Fitting a minibinder to a Prevotella Spi domain

An exposed patch of phenylalanine, leucine and valine with an aspartate beside it poses an awkward problem. A binder has to cover the greasy side chains without stripping water from the charge and leaving it unpaired. This was the site offered by a Spi protease inhibitor domain-containing protein from Prevotella sp. 885.

The target sequence: MVVSLFFRKFAAKIRLMQVSKKILNFVSENLGSAYSVSPIGEMDGDSCFSAYIKNEKTGFPVALVLDSNGKITDFEGFLALDVIASFKKN

The starting design, a 70-residue minibinder: SDRLMAKKPAYEAADAAYAVIREKAPELSEEELRAALAELKRLLEQIANAPESQLEEYRQETIEFKASIQ

Structure prediction before any mutation:
């Protein structure tokens, strides 16, 4: 039985735009509950995120990279801005 | 990423220079503050665009800039 009620054009692969639990736990444990997290894309197959303090106007974000082994690397300061800026070219 | 790790020392020097600018800002004239931020921006653009062989040179230039405003 095949159901074909509607058909959307989409890429063969659907990118995961949701923040994983592993990233949320890392942010809660290491940065604090004031931080909000957003996905920003993929780099060499690793999922990348930005974390920032809600309602903070002048603070640096944190860039987070989650590899396939579950290891999270964080980047701060101007390096974090460089990482985040690399995804804005799309 | 190896590319990000190569830039890390130079960006850390820039972070330190920015911290000095922020600490000194209440004591600077508007022109002095504008000039300091403009120089930091120039160094950041060089770091972002640098081939790996030039990153250490820009790191050292950033350290010298920081010293000049302390």
């Amino acid at each position: 039985m095949v159901v074909s009620l509607f058909f959307r054009k989409f890429a063969a692969k659907i990118r995961l735009m949701q923040v994983s639990k592993k990233i949320l736990n890392f942010v809660s444990e290491n940065l604090g509950s004031a931080y909000s997290v957003s996905p920003i894309g993929e780099m060499d197959g690793d999922s990348c995120f930005s974390a920032y303090i809600k309602n903070e106007k002048t603070g640096f974000p944190v860039a987070l990279v989650l590899d396939s082994n579950g290891k999270i690397t964080d980047f701060e300061g101007f390096l974090a801005l460089d990482v985040i800026a690399s995804f804005k070219k799309n | 990423s190896d590319r990000l790790m190569a830039k890390k020392p130079a960006y850390e020097a820039a972070d330190a220079a920015y911290a000095v600018i922020r600490e000194k800002a209440p004591e600077l004239s508007e022109e002095e503050l504008r000039a300091a931020l403009a120089e930091l921006k120039r160094l950041l653009e060089q770091i972002a665009n640098a081939p790996e062989s030039q990153l250490e040179e820009y790191r050292q230039e950033t350290i010298e800039f920081k010293a000049s405003i302390q």

Every structure and outcome here was predicted by a model, and none was measured.

At the start, the binder's first helix did most of the touching. Its Leu4 lay against the target's Met43, Phe75, Leu79 and Val83, its Lys7 formed a salt bridge with target Asp82, and its Lys8 rested on target Leu79. Binder Tyr11, Ala14, Asp15 and Tyr18 gathered around target Phe78, joined by Leu40 and Leu44 from the binder's second helix. A script chose changes to the binder, and each trial was built on and compared with the best design so far, the incumbent.

Trial 1 made Lys8→Arg and Leu40→Met, and predicted binding was indistinguishable from the incumbent's. Arginine kept the contact with target Leu79 and reached target Phe75, while methionine lost leucine's hold on target Phe78. Binder Asp15 also settled against target Gly77. The gains and the loss may have cancelled, or each may have mattered little. The starting design stayed.

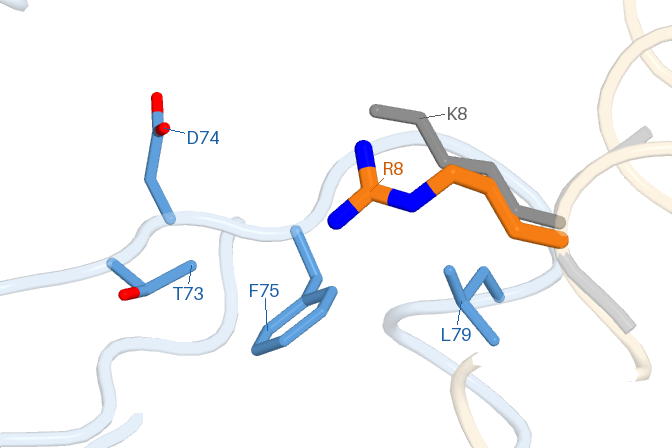
Lys8→Arg, with the old side chain in gray, the new one in orange, and target Thr73, Asp74, Phe75 and Leu79 in blue. Only one of the repeated predictions is pictured each time, with dashes for its possible hydrogen bonds; the text follows the consensus of the predictions, so the two can differ.

Trial 2 checked Lys7→Phe and Tyr11→Met in silico, and the pair looked like a large downgrade. The variant could not be placed reliably on the target and was dropped. Binder Tyr11 had covered target Phe78 and Leu79 while hydrogen bonding to target Asp82. With the lysine gone too, that aspartate plausibly had no polar partner left.

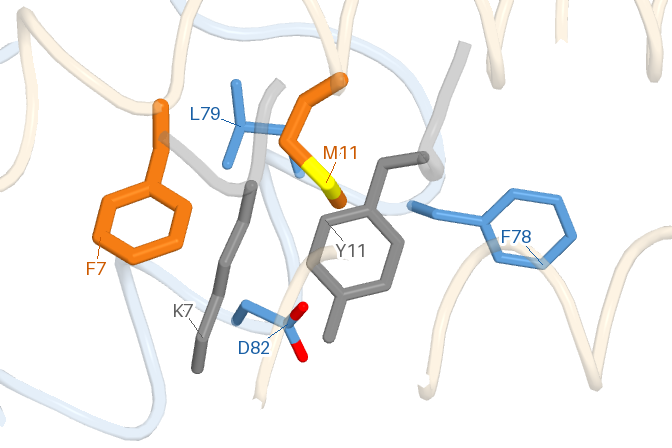
Lys7→Phe and Tyr11→Met beside target Phe78, Leu79 and Asp82.

In trial 3, Asp15→Gln and Tyr18→Phe in the binder were expected to lower affinity, so the incumbent stood. Glutamine kept the hydrogen bond to the backbone of target Phe78 and also leaned on that residue. Phenylalanine still touched target Phe60 and Phe78, and binder Ser1 gained a backbone hydrogen bond to target Asp44. These contacts did not explain the decline.

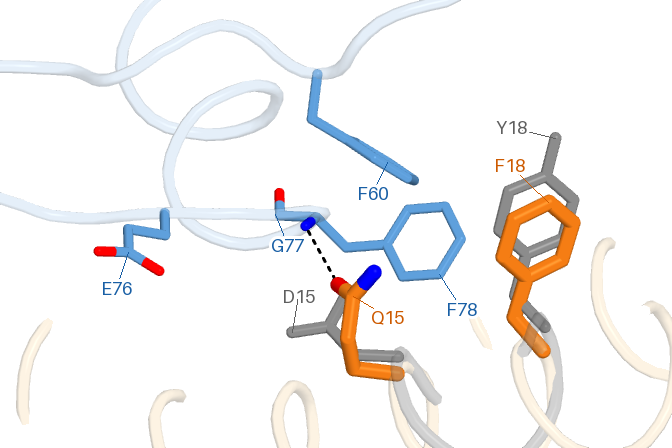
Asp15→Gln and Tyr18→Phe near target Phe60, Glu76, Gly77 and Phe78.

In simulations for trial 4, the Met5→Lys and Ala14→Arg variant was predicted to bind far less favorably than the incumbent and was discarded. No dependable pose emerged. Binder Met5 had only grazed target Phe75, whereas Ala14 had sat against target Phe78. A long, charged arginine may have fitted poorly beside that ring, though the two changes were not tested apart.

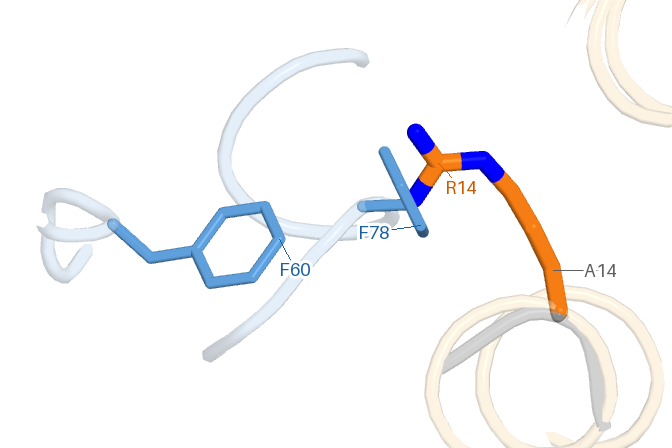
Ala14→Arg laid onto the earlier design's pose, near target Phe60 and Phe78.

Trial 5 brought Leu4→Asn and Leu44→Ala, and binding was predicted to be tighter than the incumbent's. Asparagine gave up leucine's hydrophobic packing and merely brushed target Leu79, Asp82 and Val83, while alanine still met target Phe78. Binder Tyr18 left that ring and hydrogen bonded to the backbone of target Thr58, binder Arg22 also bonded to that threonine, and binder Asp15 touched target Gly77. Smaller side chains may have let the helix settle differently, but neither change could be credited alone. Both went into the new incumbent.

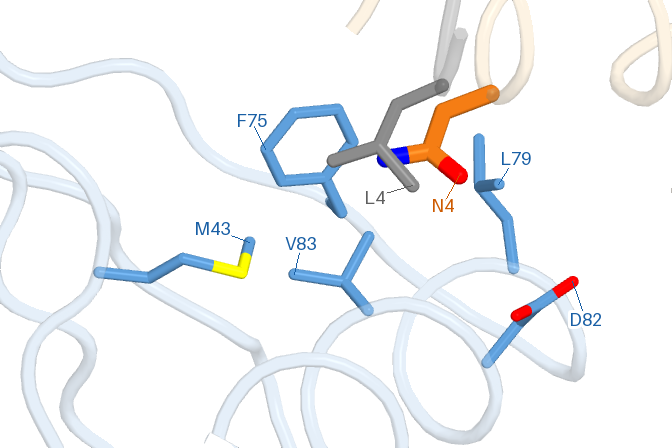
Leu4→Asn among target Met43, Phe75, Leu79, Asp82 and Val83.

Trial 6 put Ala14→Gly and Arg22→Tyr through the model, and they looked like a severe downgrade. The complex could not be positioned with confidence, and neither was kept. Glycine removed the methyl group that had touched target Phe78, and it tends to loosen helices. Tyrosine replaced the arginine that had bonded to target Thr58. Either loss could have contributed.

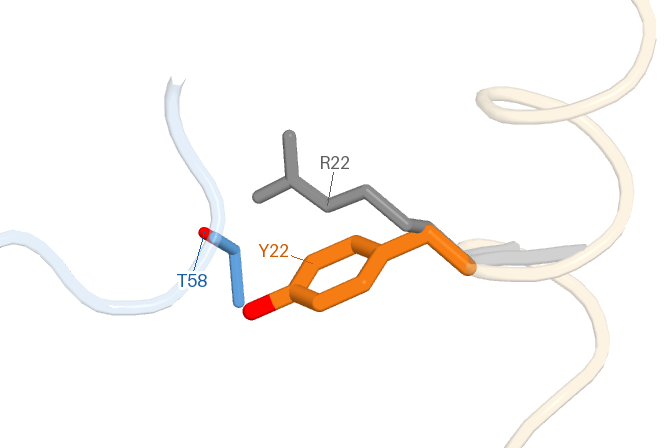
Arg22→Tyr laid onto the earlier design's pose, beside target Thr58.

In trial 7, Lys7→Glu and Ala44→Glu were expected to lower affinity sharply. No trustworthy pose was found, and the incumbent remained. The first change put a negative charge where lysine had paired with target Asp82, and the second put one where alanine had touched target Phe78. Repulsion and the cost of burying a carboxylate were both plausible causes.

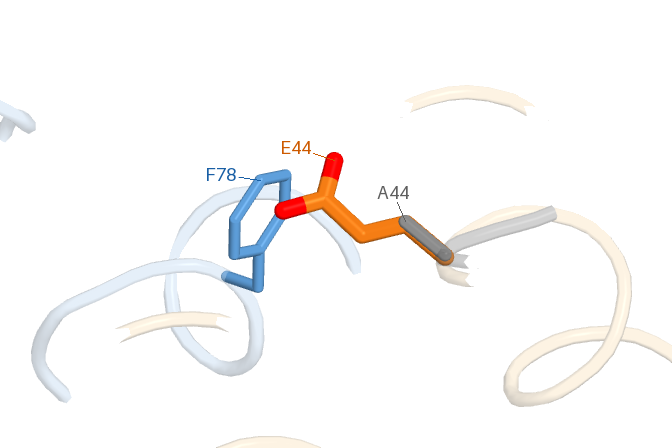
Ala44→Glu laid onto the earlier design's pose, next to target Phe78.

In trial 8, the Asn4→Ser and Lys7→Leu variant was predicted to bind less favorably than the incumbent and was set aside. The pose shifted, with serine skimming target Phe75, Leu79 and Val83, a touch as light as asparagine's. Leucine only just reached target Asp82 and had no charge to offer it, making the lost salt bridge the likelier cause.

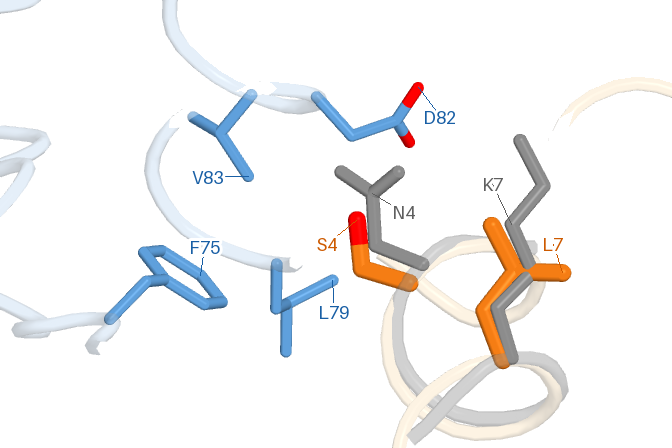
Asn4→Ser and Lys7→Leu with target Phe75, Leu79, Asp82 and Val83.

Trial 9 made Tyr11→Trp and Leu40→Tyr, and predicted binding was far looser than the incumbent's. The variant had no reliable placement and went no further. Both original residues had pressed against target Phe78, so larger rings may have crowded it. Tryptophan also lacked the hydroxyl that suited tyrosine to bonding with target Asp82.

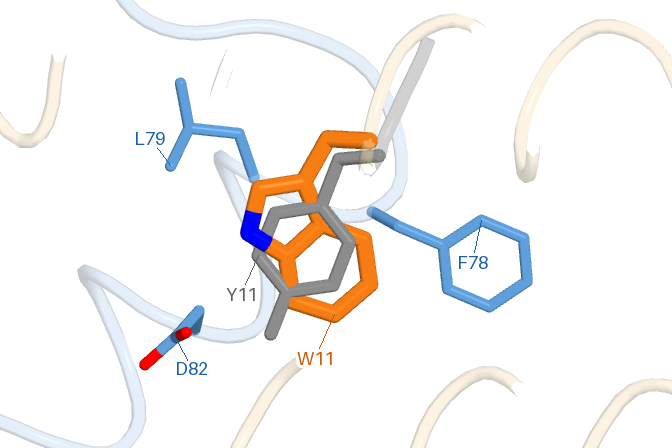
Tyr11→Trp laid onto the earlier design's pose, with target Phe78, Leu79 and Asp82.

Trial 10 checked Met5→Gln and Ala44→Leu in silico, and the pair looked like an upgrade, becoming the incumbent. Methionine had by then made no steady contact, whereas glutamine lightly touched target Thr73 and Phe75. The restored leucine met target Phe78, as alanine had. Binder Asn4 gained packing on target Phe75, and binder Tyr18 returned to target Phe78, giving up its bond to target Thr58. Binder Ala14 eased off target Phe78, and binder Asp15 left target Gly77. Position 44 had now changed in opposite directions in two favored pairs, suggesting that it accepted either residue and that the accompanying changes mattered.

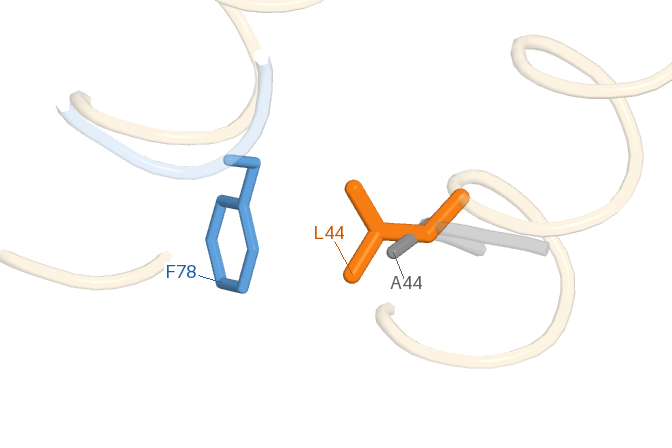
Ala44→Leu beside target Phe78.

In trial 11, Ala38→Ser and Ser53→Asp were expected to leave affinity about the same. These positions, in the binder's second and third helices, made no lasting contact with the target before or after, which probably explained the indifference. Neither change was carried forward.

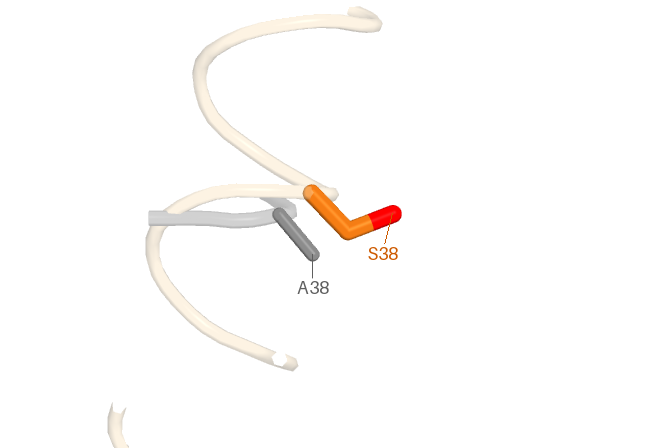
Ala38→Ser, with no target residue close enough to be drawn.

In trial 12, the Lys7→Glu and Ala48→Val variant was computed to bind far less favorably than the incumbent. Its pose was uncertain, and it was dropped. Glutamate again replaced the partner of target Asp82 with a like charge. Binder Ala48, on the second helix, had just grazed the same aspartate, so a branched valine may have added crowding.

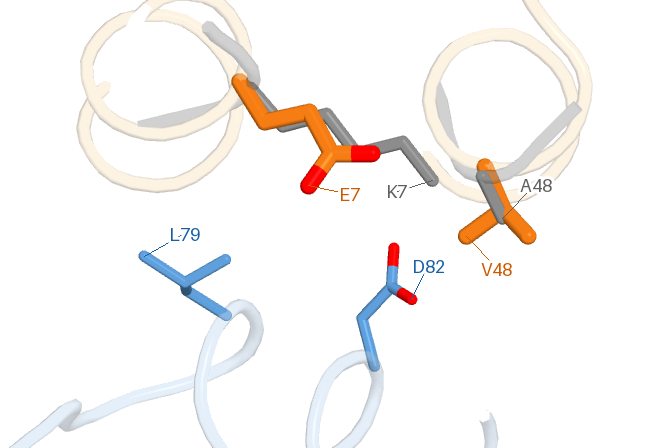
Lys7→Glu and Ala48→Val laid onto the earlier design's pose, near target Leu79 and Asp82.

Trial 13 introduced Gln5→Val and Ala14→Lys, and binding was computed to be much looser. No firm pose emerged, and the incumbent held. Both old contacts had been faint, glutamine's with target Thr73 and Phe75 and alanine's with target Phe78. As with arginine earlier, the space by that ring may not have suited a long, charged chain, although valine is also a poor helix former.

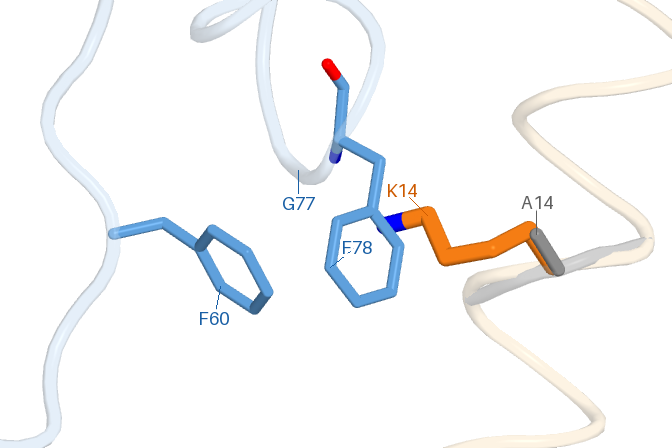
Ala14→Lys laid onto the earlier design's pose, near target Phe60, Gly77 and Phe78.

Trial 14 ran Lys8→Phe and Ala48→Tyr through the model, and they looked like a major downgrade. The binder could not be docked convincingly, and both were discarded. Lysine had lain along target Leu79, and alanine had sat at the fringe of target Asp82. Rigid rings may not have fitted where a flexible chain and a methyl group had.

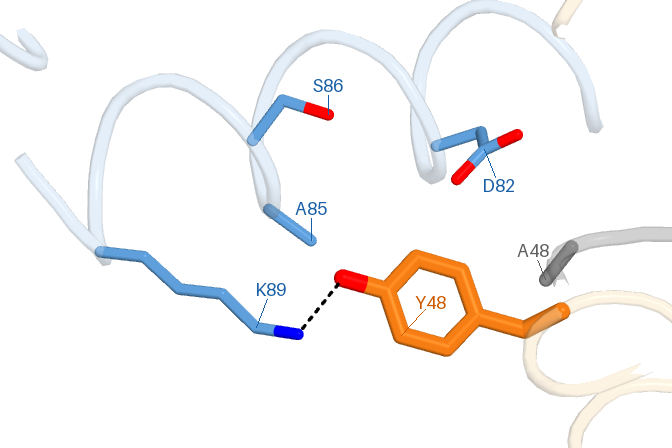
Ala48→Tyr near target Asp82, Ala85, Ser86 and Lys89.

In trial 15, Tyr11→Leu and Ala48→Met were expected to reduce affinity greatly. With no dependable pose, the new contacts were unknown. Leucine could not reproduce tyrosine's hydrogen bond to target Asp82 and probably covered target Phe78 and Leu79 less well, while methionine added bulk near the aspartate. The incumbent was unchanged.

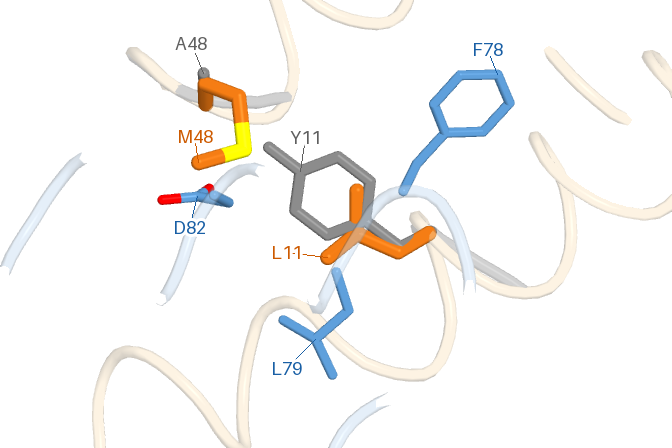
Tyr11→Leu and Ala48→Met laid onto the earlier design's pose, with target Phe78, Leu79 and Asp82.

In simulations for trial 16, the Asn4→Thr and Lys7→Ala variant was predicted to bind much less favorably than the incumbent and was not kept. Threonine retained asparagine's contact with target Phe75 but lost target Val83, and alanine made no steady contact at all. The missing salt bridge to target Asp82 probably contributed, in line with the other lysine replacements at this position.

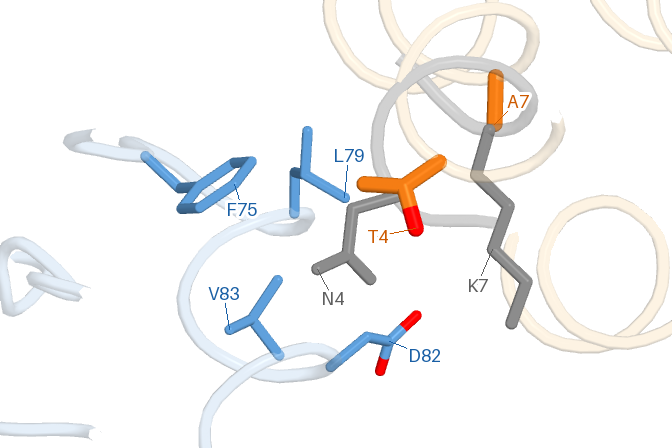
Asn4→Thr and Lys7→Ala beside target Phe75, Leu79, Asp82 and Val83.

Trial 17 made Gln5→Phe and Lys7→Tyr, and predicted binding was far weaker than the incumbent's. The variant found no reliable pose and was dropped. Phenylalanine might have offered target Phe75 more surface than glutamine's light touch, but tyrosine could not supply lysine's positive charge to target Asp82, a loss that may have outweighed any such benefit.

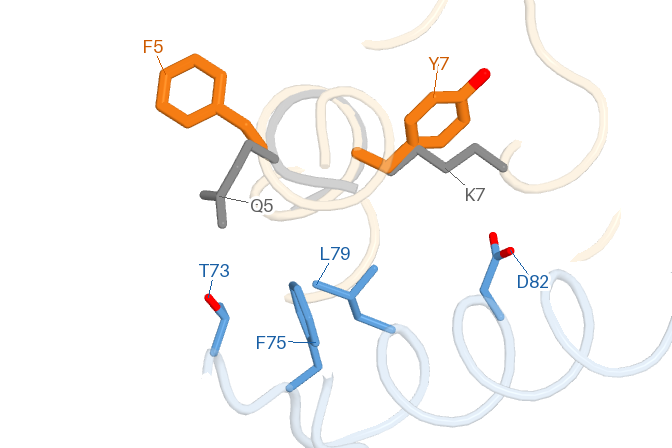
Gln5→Phe and Lys7→Tyr laid onto the earlier design's pose, near target Thr73, Phe75, Leu79 and Asp82.

Trial 18 checked Leu37→Asp and Pro51→Arg in silico, and the pair looked like an upgrade, becoming the incumbent. Binder position 37 lay in the second helix and position 51 in a loop. Neither made steady contact with the target before or after, so the contacts did not explain the gain. An effect on the binder's own fold was one possibility.

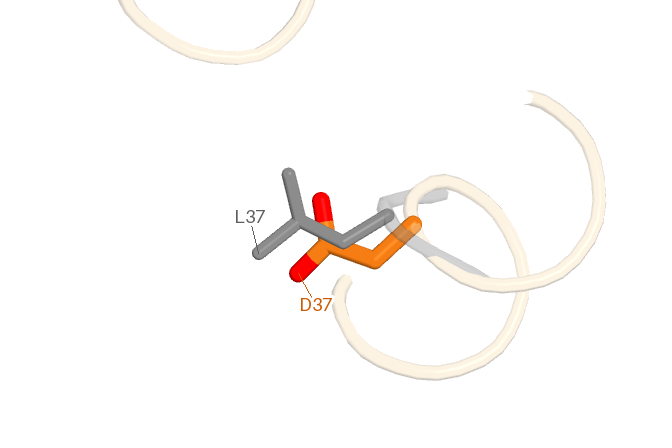
Leu37→Asp, with no target residue near enough to be drawn.

That design was the best overall, with predicted binding far better than the start's and a confidently modelled interface. It carried Leu4→Asn, Met5→Gln, Leu37→Asp and Pro51→Arg, with position 44 back at leucine.

The final sequence: SDRNQAKKPAYEAADAAYAVIREKAPELSEEELRAADAELKRLLEQIANARESQLEEYRQETIEFKASIQ

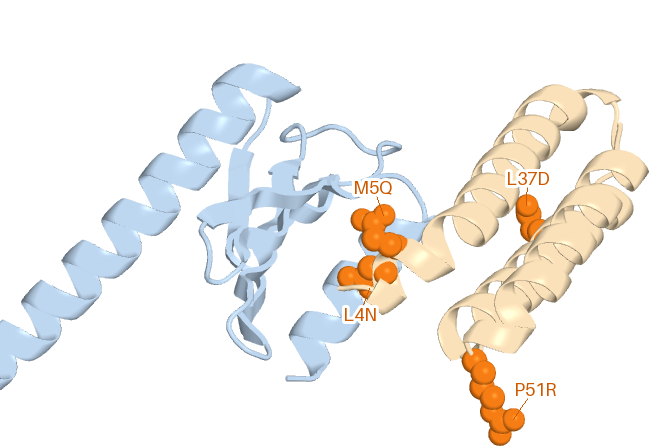
The whole final complex, with the target in pale blue, the binder in pale orange and the side chains that differ from the start as orange spheres.

The predictions favored a binder that surrounded target Phe78 with nonpolar surface and gave target Asp82 polar partners. On the binder, that meant a positive Lys7 for the salt bridge and Tyr11 to combine ring packing with a hydrogen bond. Binder Tyr18 spanned target Phe60 and Phe78, binder Asp15 bonded to the latter's backbone, and binder Leu40 and Leu44 closed in from the second helix. There was some latitude, since favored designs had either alanine or leucine at position 44, and arginine at 8 with methionine at 40 was neutral. Near the start of the first helix, the best design had polar Asn4 against target Phe75 and Val83, glutamine at position 5, and a flexible Lys8 over target Leu79.

Because changes always came in pairs, what to avoid remained an inference from recurring patterns. The predictions disfavored every variant that replaced binder Lys7 or Tyr11, swapped binder Ala14 for glycine or a long positive side chain, or enlarged binder Ala48. They favored keeping that lysine and tyrosine, leaving those alanines in place, and avoiding new negative charges or larger rings beside the target's Phe78 and Asp82.